The starting design was an antibody Fv modelled against a HeH/LEM domain-containing protein. Every structure and binding outcome described here was computed, and none was measured.

Target sequence: MAYRVKARFFDLLDNSFLYEVGDSFPRKGYEPSKERLESLLSSNNTEHKPFIEVSGNGNSLDGLKVDELKAKAAELGIELPSNAKKAEIIELLQAHI

Starting design: VH: QVQLQESGPGLVKPSETLSLTCTVSGFSLTSNAAHWVRQAPGKGLEWLGVISIRGNTGYNTPFTSRLTISVDTSKNQFSLKLSSVTAADTAVYYCARFSGDNSDHWGQGTLVTVSS VL: EIVLTQSPDFQSVTPKEKVTITCRASQSVGSFLHWYQQKPDQSPKLLIKHASTLESGIPSRFSGSGSGTDFTLTINSLEAEDAATYYCQQLDLLPITFGQGTKLEIK

Folding the sequences together gives this model.
């Protein structure tokens, strides 16, 4: 399972490694405990926000359904041709990223 | 054998800069974070800041304008500079390694007195 | 900032008795809380990590429990060498914070 950093933090259980927003979590060579993952995914912390979110499903746009790809395009403000095929939507999203 | 040792002047005049060095052996500052902590006489422990691998620093909020932590990886040393000191900065200063599930290690501590 | 509040501040205890020290966090720290012992003129010594894990070389009369906001350090059958000041520390998030300390004396 892969994660994306949502808020900047130093990981005190991994030599205070600094994560910035948008980084992958965990860094190569580190395996956090289940409890640590649950803590970082939770809003029950001093920042009242999760520090990380699940991103494993978003590693490949090919795995998303057309409805999901259209929702992602709308979220990013990308306009799609009215008859856009799955491959065209993926290409537009990849160019934006 | 992991060891940390603080060094520097034991007496600093008010308004000047307190400067300390921690010499580390038994682990590398390129792969381990290191911390500064202080303890005023008769008082509790106060975390000052960290230098992480890759040289990123995090400081305790009251010290963000006065504190600089830096590292010299070729000497396996890291340092503390605290500017504009007052008598309230009189304390024993420790360098330490805190690792998640790894062993914890502290230096012996060095007393710094701020006095005219 | 996560504030750690210990209780009691001071306790005078008889050898061989059980001692309990508490630490309360102002917000949940999960299990990322540690216990230190500090004797006069010495650096702190780690006793318990992650709320309940005994550090290597620490006598089994020390134990820790709790999670979230409420934590306890227990010394079963106190020994004379256990006279010291005890601190809790959280390593969940920066800034790292310590409790105010609990001083134990032997009667």

Residues are numbered sequentially along each chain, without an antibody numbering scheme. Heavy-chain Ala33 lay against target Asn15, while CDR-H2 covered the strand from Ser16 to Leu18. Light-chain Ser31, Phe32 and Asp92 met the target helix at Glu35 and Arg36, and light-chain Leu93, Leu94 and Ile96 covered the hydrophobic target residues Phe10, Leu12 and Phe51. Each candidate was compared with the parent sequence, meaning the best design up to that point.

## Candidate 1: heavy-chain S52L

The predicted effect of S52L on binding was strongly detrimental. Ser52, in CDR-H2, had rested against target Ser16. Leucine may have been too bulky so close to the strand, but the variant could not be placed reliably, so its contacts were unknown. The edit was dropped.

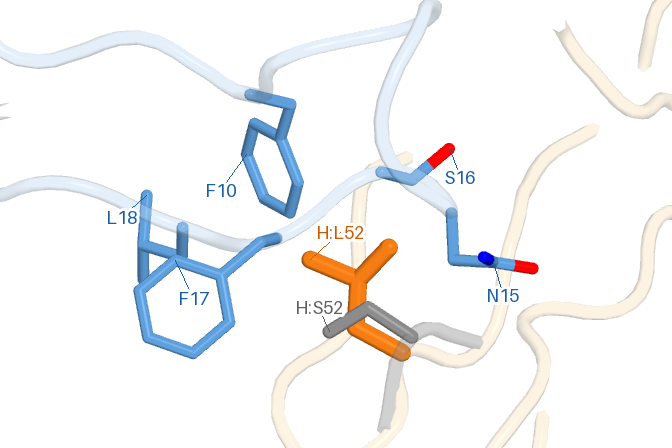
Heavy-chain S52L laid onto the parent's pose near target Ser16 and Phe17, with the old side chain gray, the new one orange and target residues blue. Dashes in these pictures mark polar contacts in a single prediction; some don't hold up in repeat predictions, and the text doesn't count them.

## Candidate 2: heavy-chain N56S and G100P

The form with N56S and G100P was predicted to perform worse than the parent sequence and was discarded. In CDR-H2, serine kept asparagine's contact with target Leu18. In CDR-H3, Gly100 had only grazed target Leu12 and Leu13, whereas proline packed against Leu13. Proline restricts the backbone and may have strained the loop, but neither edit was tested alone.

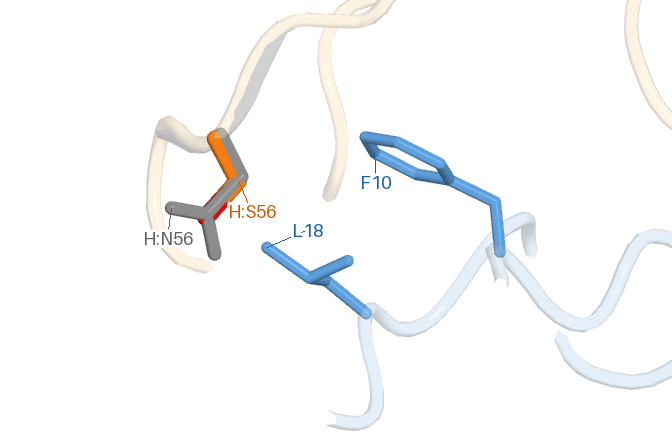
Heavy-chain N56S beside target Phe10 and Leu18.

## Candidate 3: heavy-chain N56H

In a word, the prediction for N56H was neutral. Histidine lay against target Leu18 as asparagine had, suggesting that a ring fitted here but added little. Asn56 stayed.

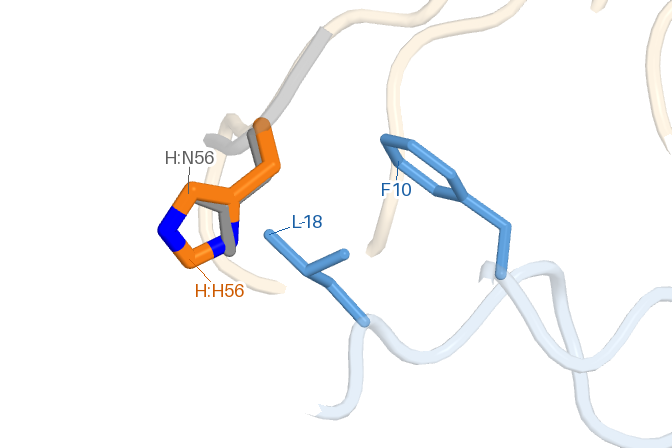
Heavy-chain N56H beside target Phe10 and Leu18.

## Candidate 4: light-chain D92E

The modelled effect of D92E on binding was detrimental. Asp92, in CDR-L3, held target Arg36 through a salt bridge and a backbone hydrogen bond. Glutamate kept both and added a hydrogen bond to target Ser39, so the contacts did not explain the loss. The shorter aspartate was retained.

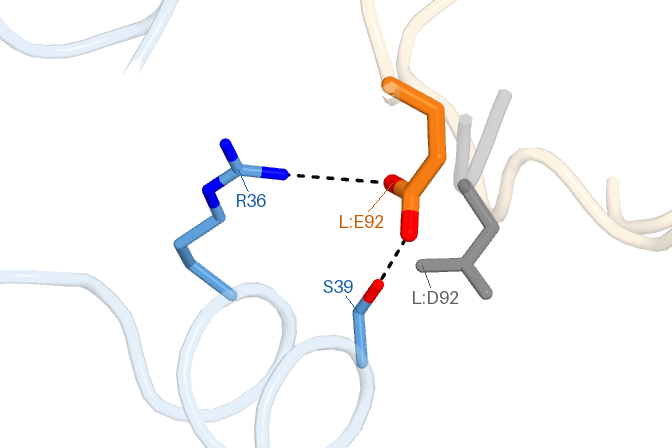
Light-chain D92E with target Arg36 and Ser39.

## Candidate 5: light-chain S28Q

The S28Q form was predicted to perform on a par with the parent sequence. Ser28, in CDR-L1, scarcely reached target Asn44. The longer glutamine settled against it without evident benefit and was not adopted.

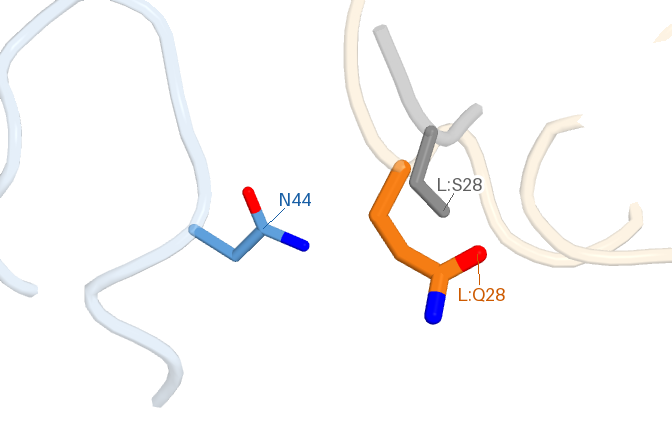
Light-chain S28Q next to target Asn44.

## Candidate 6: heavy-chain A33S and F98W

For A33S with F98W, the one-word prediction was better. Ala33, in CDR-H1, had packed against target Asn15 and bonded to it through its own backbone. Serine instead hydrogen-bonded to the backbone of Asn15. In CDR-H3, Phe98 had made no lasting contact, whereas tryptophan, with its larger ring and NH donor, touched target Leu12 and Asn15 and hydrogen-bonded to the Leu12 backbone.

Elsewhere, heavy-chain Val50 and Asn56 gained contact with target Phe10, heavy-chain Gly100 formed a backbone-to-backbone hydrogen bond with target Asn15, and heavy-chain Ser52 left target Ser16. This comparison could not separate the two edits, and both were carried forward.

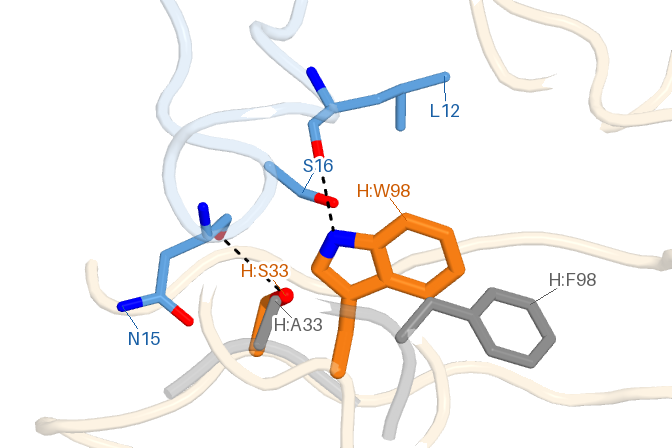
Heavy-chain A33S and F98W with target Leu12, Asn15 and Ser16.

## Candidate 7: heavy-chain V50I and R54H

The computed effect of V50I with R54H on binding was neutral. Isoleucine traded valine's contact with target Phe10 for one with Ser16, while histidine took over from arginine against target Phe17. These CDR-H2 edits seemed to rearrange the interface without extending it, and neither was kept.

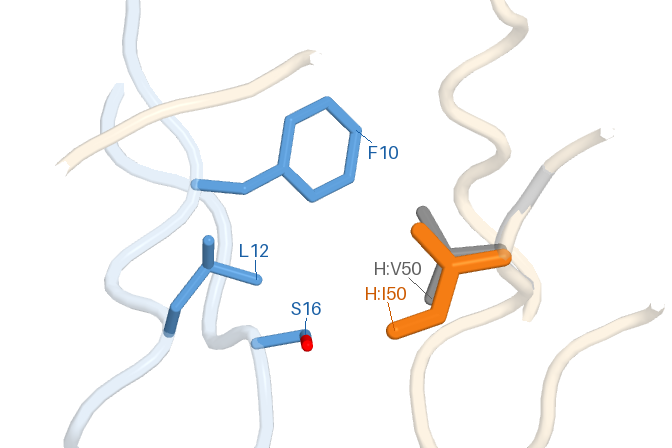
Heavy-chain V50I near target Phe10, Leu12 and Ser16.

## Candidate 8: heavy-chain G100S

The G100S form was expected to bind worse than the parent sequence. Serine lost glycine's backbone hydrogen bond to target Asn15 and only brushed Leu13. Heavy-chain Trp98 also lost its hold on target Leu12, and heavy-chain Val50 shifted from target Phe10 to Ser16. New packing by heavy-chain Ser33 and Ser52 apparently did not compensate. The loop probably needed glycine's small size or flexibility, which would also fit the earlier proline result. Gly100 stayed.

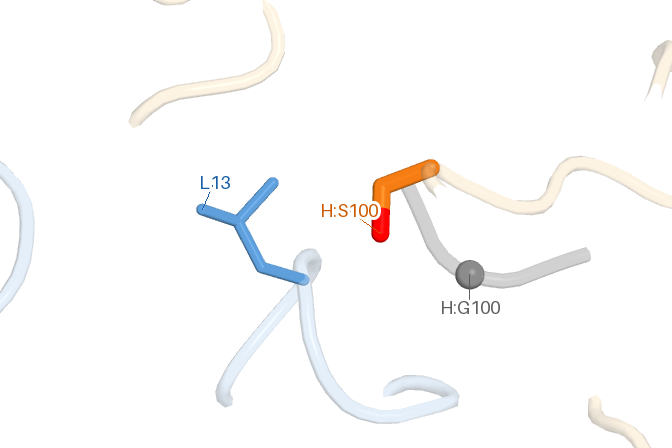
Heavy-chain G100S near target Leu13, with the old binder laid onto the new pose.

## Candidate 9: light-chain G30Y

Summed up in a word, predicted binding with G30Y was better. Gly30, in CDR-L1, had hardly met target Glu35, while tyrosine lay against both Glu35 and Ser39. Those residues sit about a helical turn apart, so the broad ring plausibly covered surface that glycine had left open. The edit joined the parent sequence.

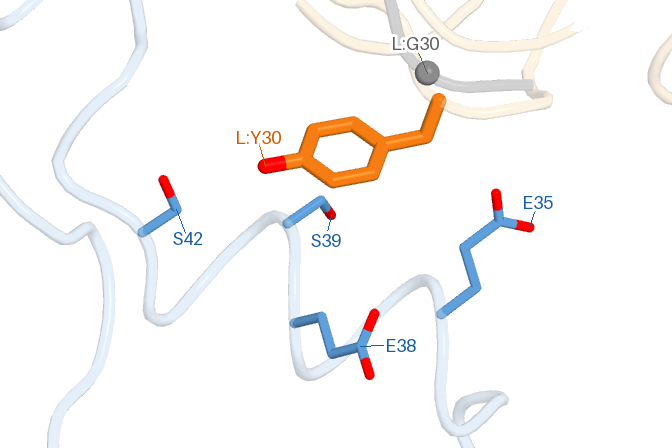
Light-chain G30Y with target Glu35, Glu38, Ser39 and Ser42.

## Candidate 10: heavy-chain R54K and light-chain F32Y

Together, R54K and F32Y had a detrimental effect on predicted binding. Lysine lost most of arginine's contact with target Phe17. In CDR-L1, tyrosine preserved phenylalanine's packing against target Leu13, Glu35 and Arg36 and added a hydrogen bond to the Arg36 backbone. Either the looser packing or the cost of accommodating a hydroxyl could have been responsible. Both edits were dropped.

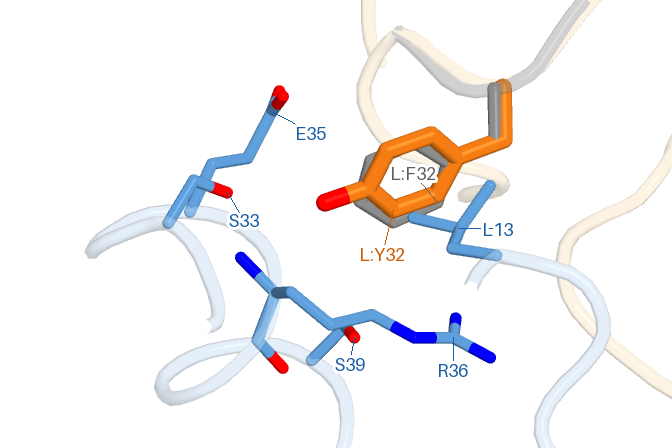
Light-chain F32Y among target Leu13, Glu35 and Arg36.

## Candidate 11: heavy-chain S33A

The S33A form performed on a par with the parent sequence in the predictions. Restoring alanine removed the hydroxyl's bond to the backbone of target Asn15, but the packing and the bond from the binder's own backbone remained. This suggested that F98W had supplied most of the gain in candidate 6. Ser33 was left in place.

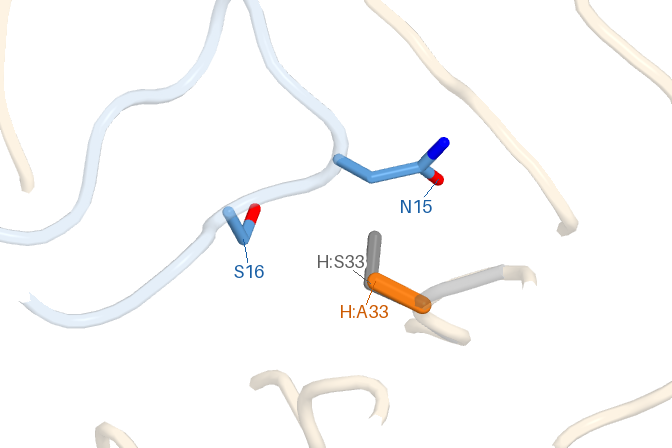
Heavy-chain S33A beside target Asn15 and Ser16.

## Candidate 12: light-chain Q27I

The computed verdict on Q27I, in a word, was better. Gln27, in CDR-L1, had touched target Asn45 and hydrogen-bonded to the backbone of Thr46. Isoleucine gave up that bond but packed against both Asn44 and Asn45, and light-chain framework residue Ile2 gained contact with target Thr46. A close fit along this loop seemed to matter more than the polar bond. The edit was carried forward.

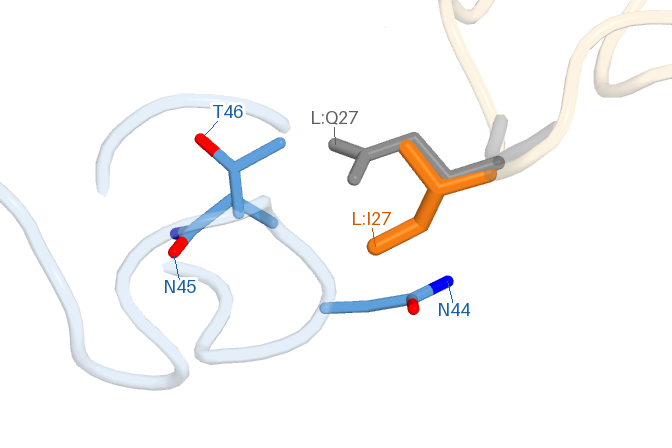
Light-chain Q27I with target Asn44, Asn45 and Thr46.

## Candidate 13: heavy-chain R54K

The predicted effect of R54K alone on binding was neutral. Lysine, which shares arginine's long aliphatic stem, this time stayed against target Phe17, and heavy-chain Ser33 gained packing with target Asn15. This pointed to light-chain F32Y, or the combination, as the problem in candidate 10, although the parent sequence had since changed. Arg54 stayed.

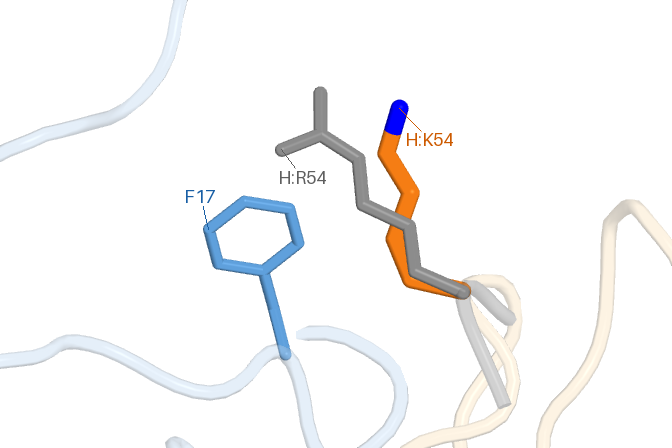
Heavy-chain R54K next to target Phe17.

## Candidate 14: heavy-chain N32Y

The N32Y form was expected to bind about as well as the parent sequence. Both side chains at this CDR-H1 position only skimmed target Asn15, so the extra bulk found no new surface. The edit was not adopted.

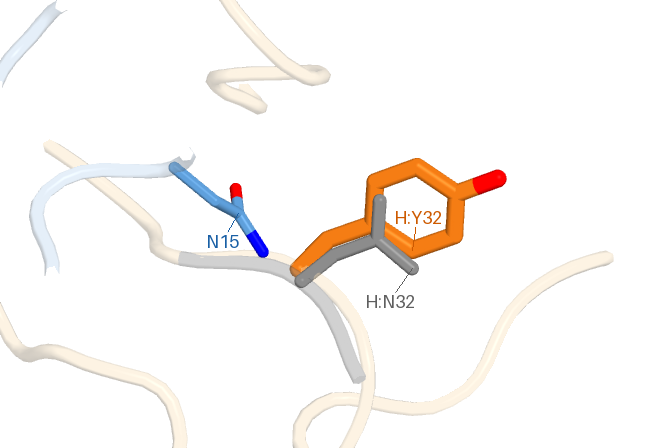
Heavy-chain N32Y near target Asn15.

## Candidate 15: light-chain I96L

For I96L, neutral summed up the prediction. Leucine met target Leu12 as isoleucine had, suggesting that this CDR-L3 site accepted either hydrophobic shape. Ile96 was retained.

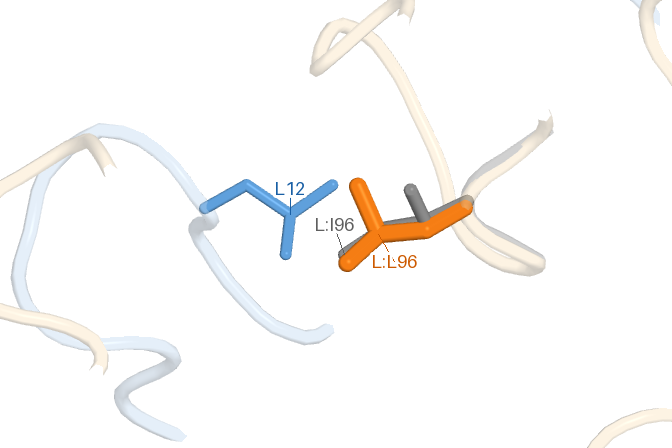
Light-chain I96L beside target Leu12.

## The final design and the target's preferences

The best design overall was candidate 12, carrying heavy-chain A33S and F98W with light-chain Q27I and G30Y. It was predicted to bind far better than the start, with a confidently modelled interface.

Final design: VH: QVQLQESGPGLVKPSETLSLTCTVSGFSLTSNSAHWVRQAPGKGLEWLGVISIRGNTGYNTPFTSRLTISVDTSKNQFSLKLSSVTAADTAVYYCARWSGDNSDHWGQGTLVTVSS VL: EIVLTQSPDFQSVTPKEKVTITCRASISVYSFLHWYQQKPDQSPKLLIKHASTLESGIPSRFSGSGSGTDFTLTINSLEAEDAATYYCQQLDLLPITFGQGTKLEIK

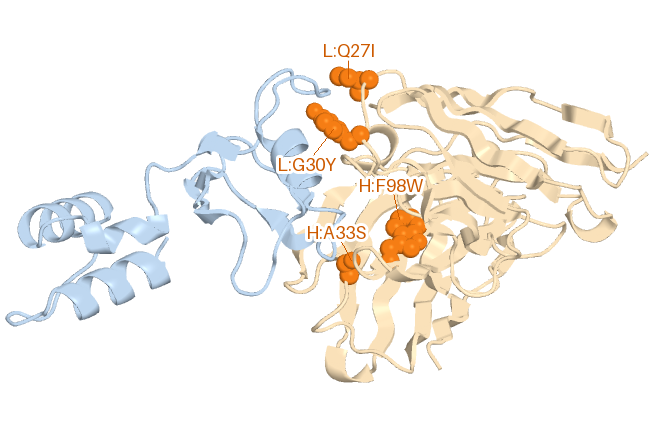
The final complex, with the target pale blue, the binder pale orange and side chains that differ from the start as orange spheres.

On the light chain, the predictions favored aromatic Tyr30 and Phe32 against the target helix, Ser31 hydrogen-bonded to target Glu35, and the short, acidic Asp92 paired with target Arg36. They also favored aliphatic side chains, with Ile27 on the target loop at Asn44 and Asn45, while the binder's Leu93, Leu94 and Ile96 still covered target Phe10, Leu12 and Phe51.

On the heavy chain, they favored a small residue at position 33 against target Asn15, and CDR-H2 packing over target Phe10, Phe17 and Leu18, where positions 50, 54 and 56 tolerated some variation. Trp98 and Gly100 appeared preferable in CDR-H3, although their earlier contacts were not among those seen in the final model.

The predictions argued against leucine at heavy-chain position 52, replacing heavy-chain Gly100, lengthening light-chain Asp92 and, less certainly, adding a hydroxyl to light-chain Phe32. Overall they favored fuller packing on the target's helix and loops, and an extra hydrogen bond was no guarantee of better predicted binding.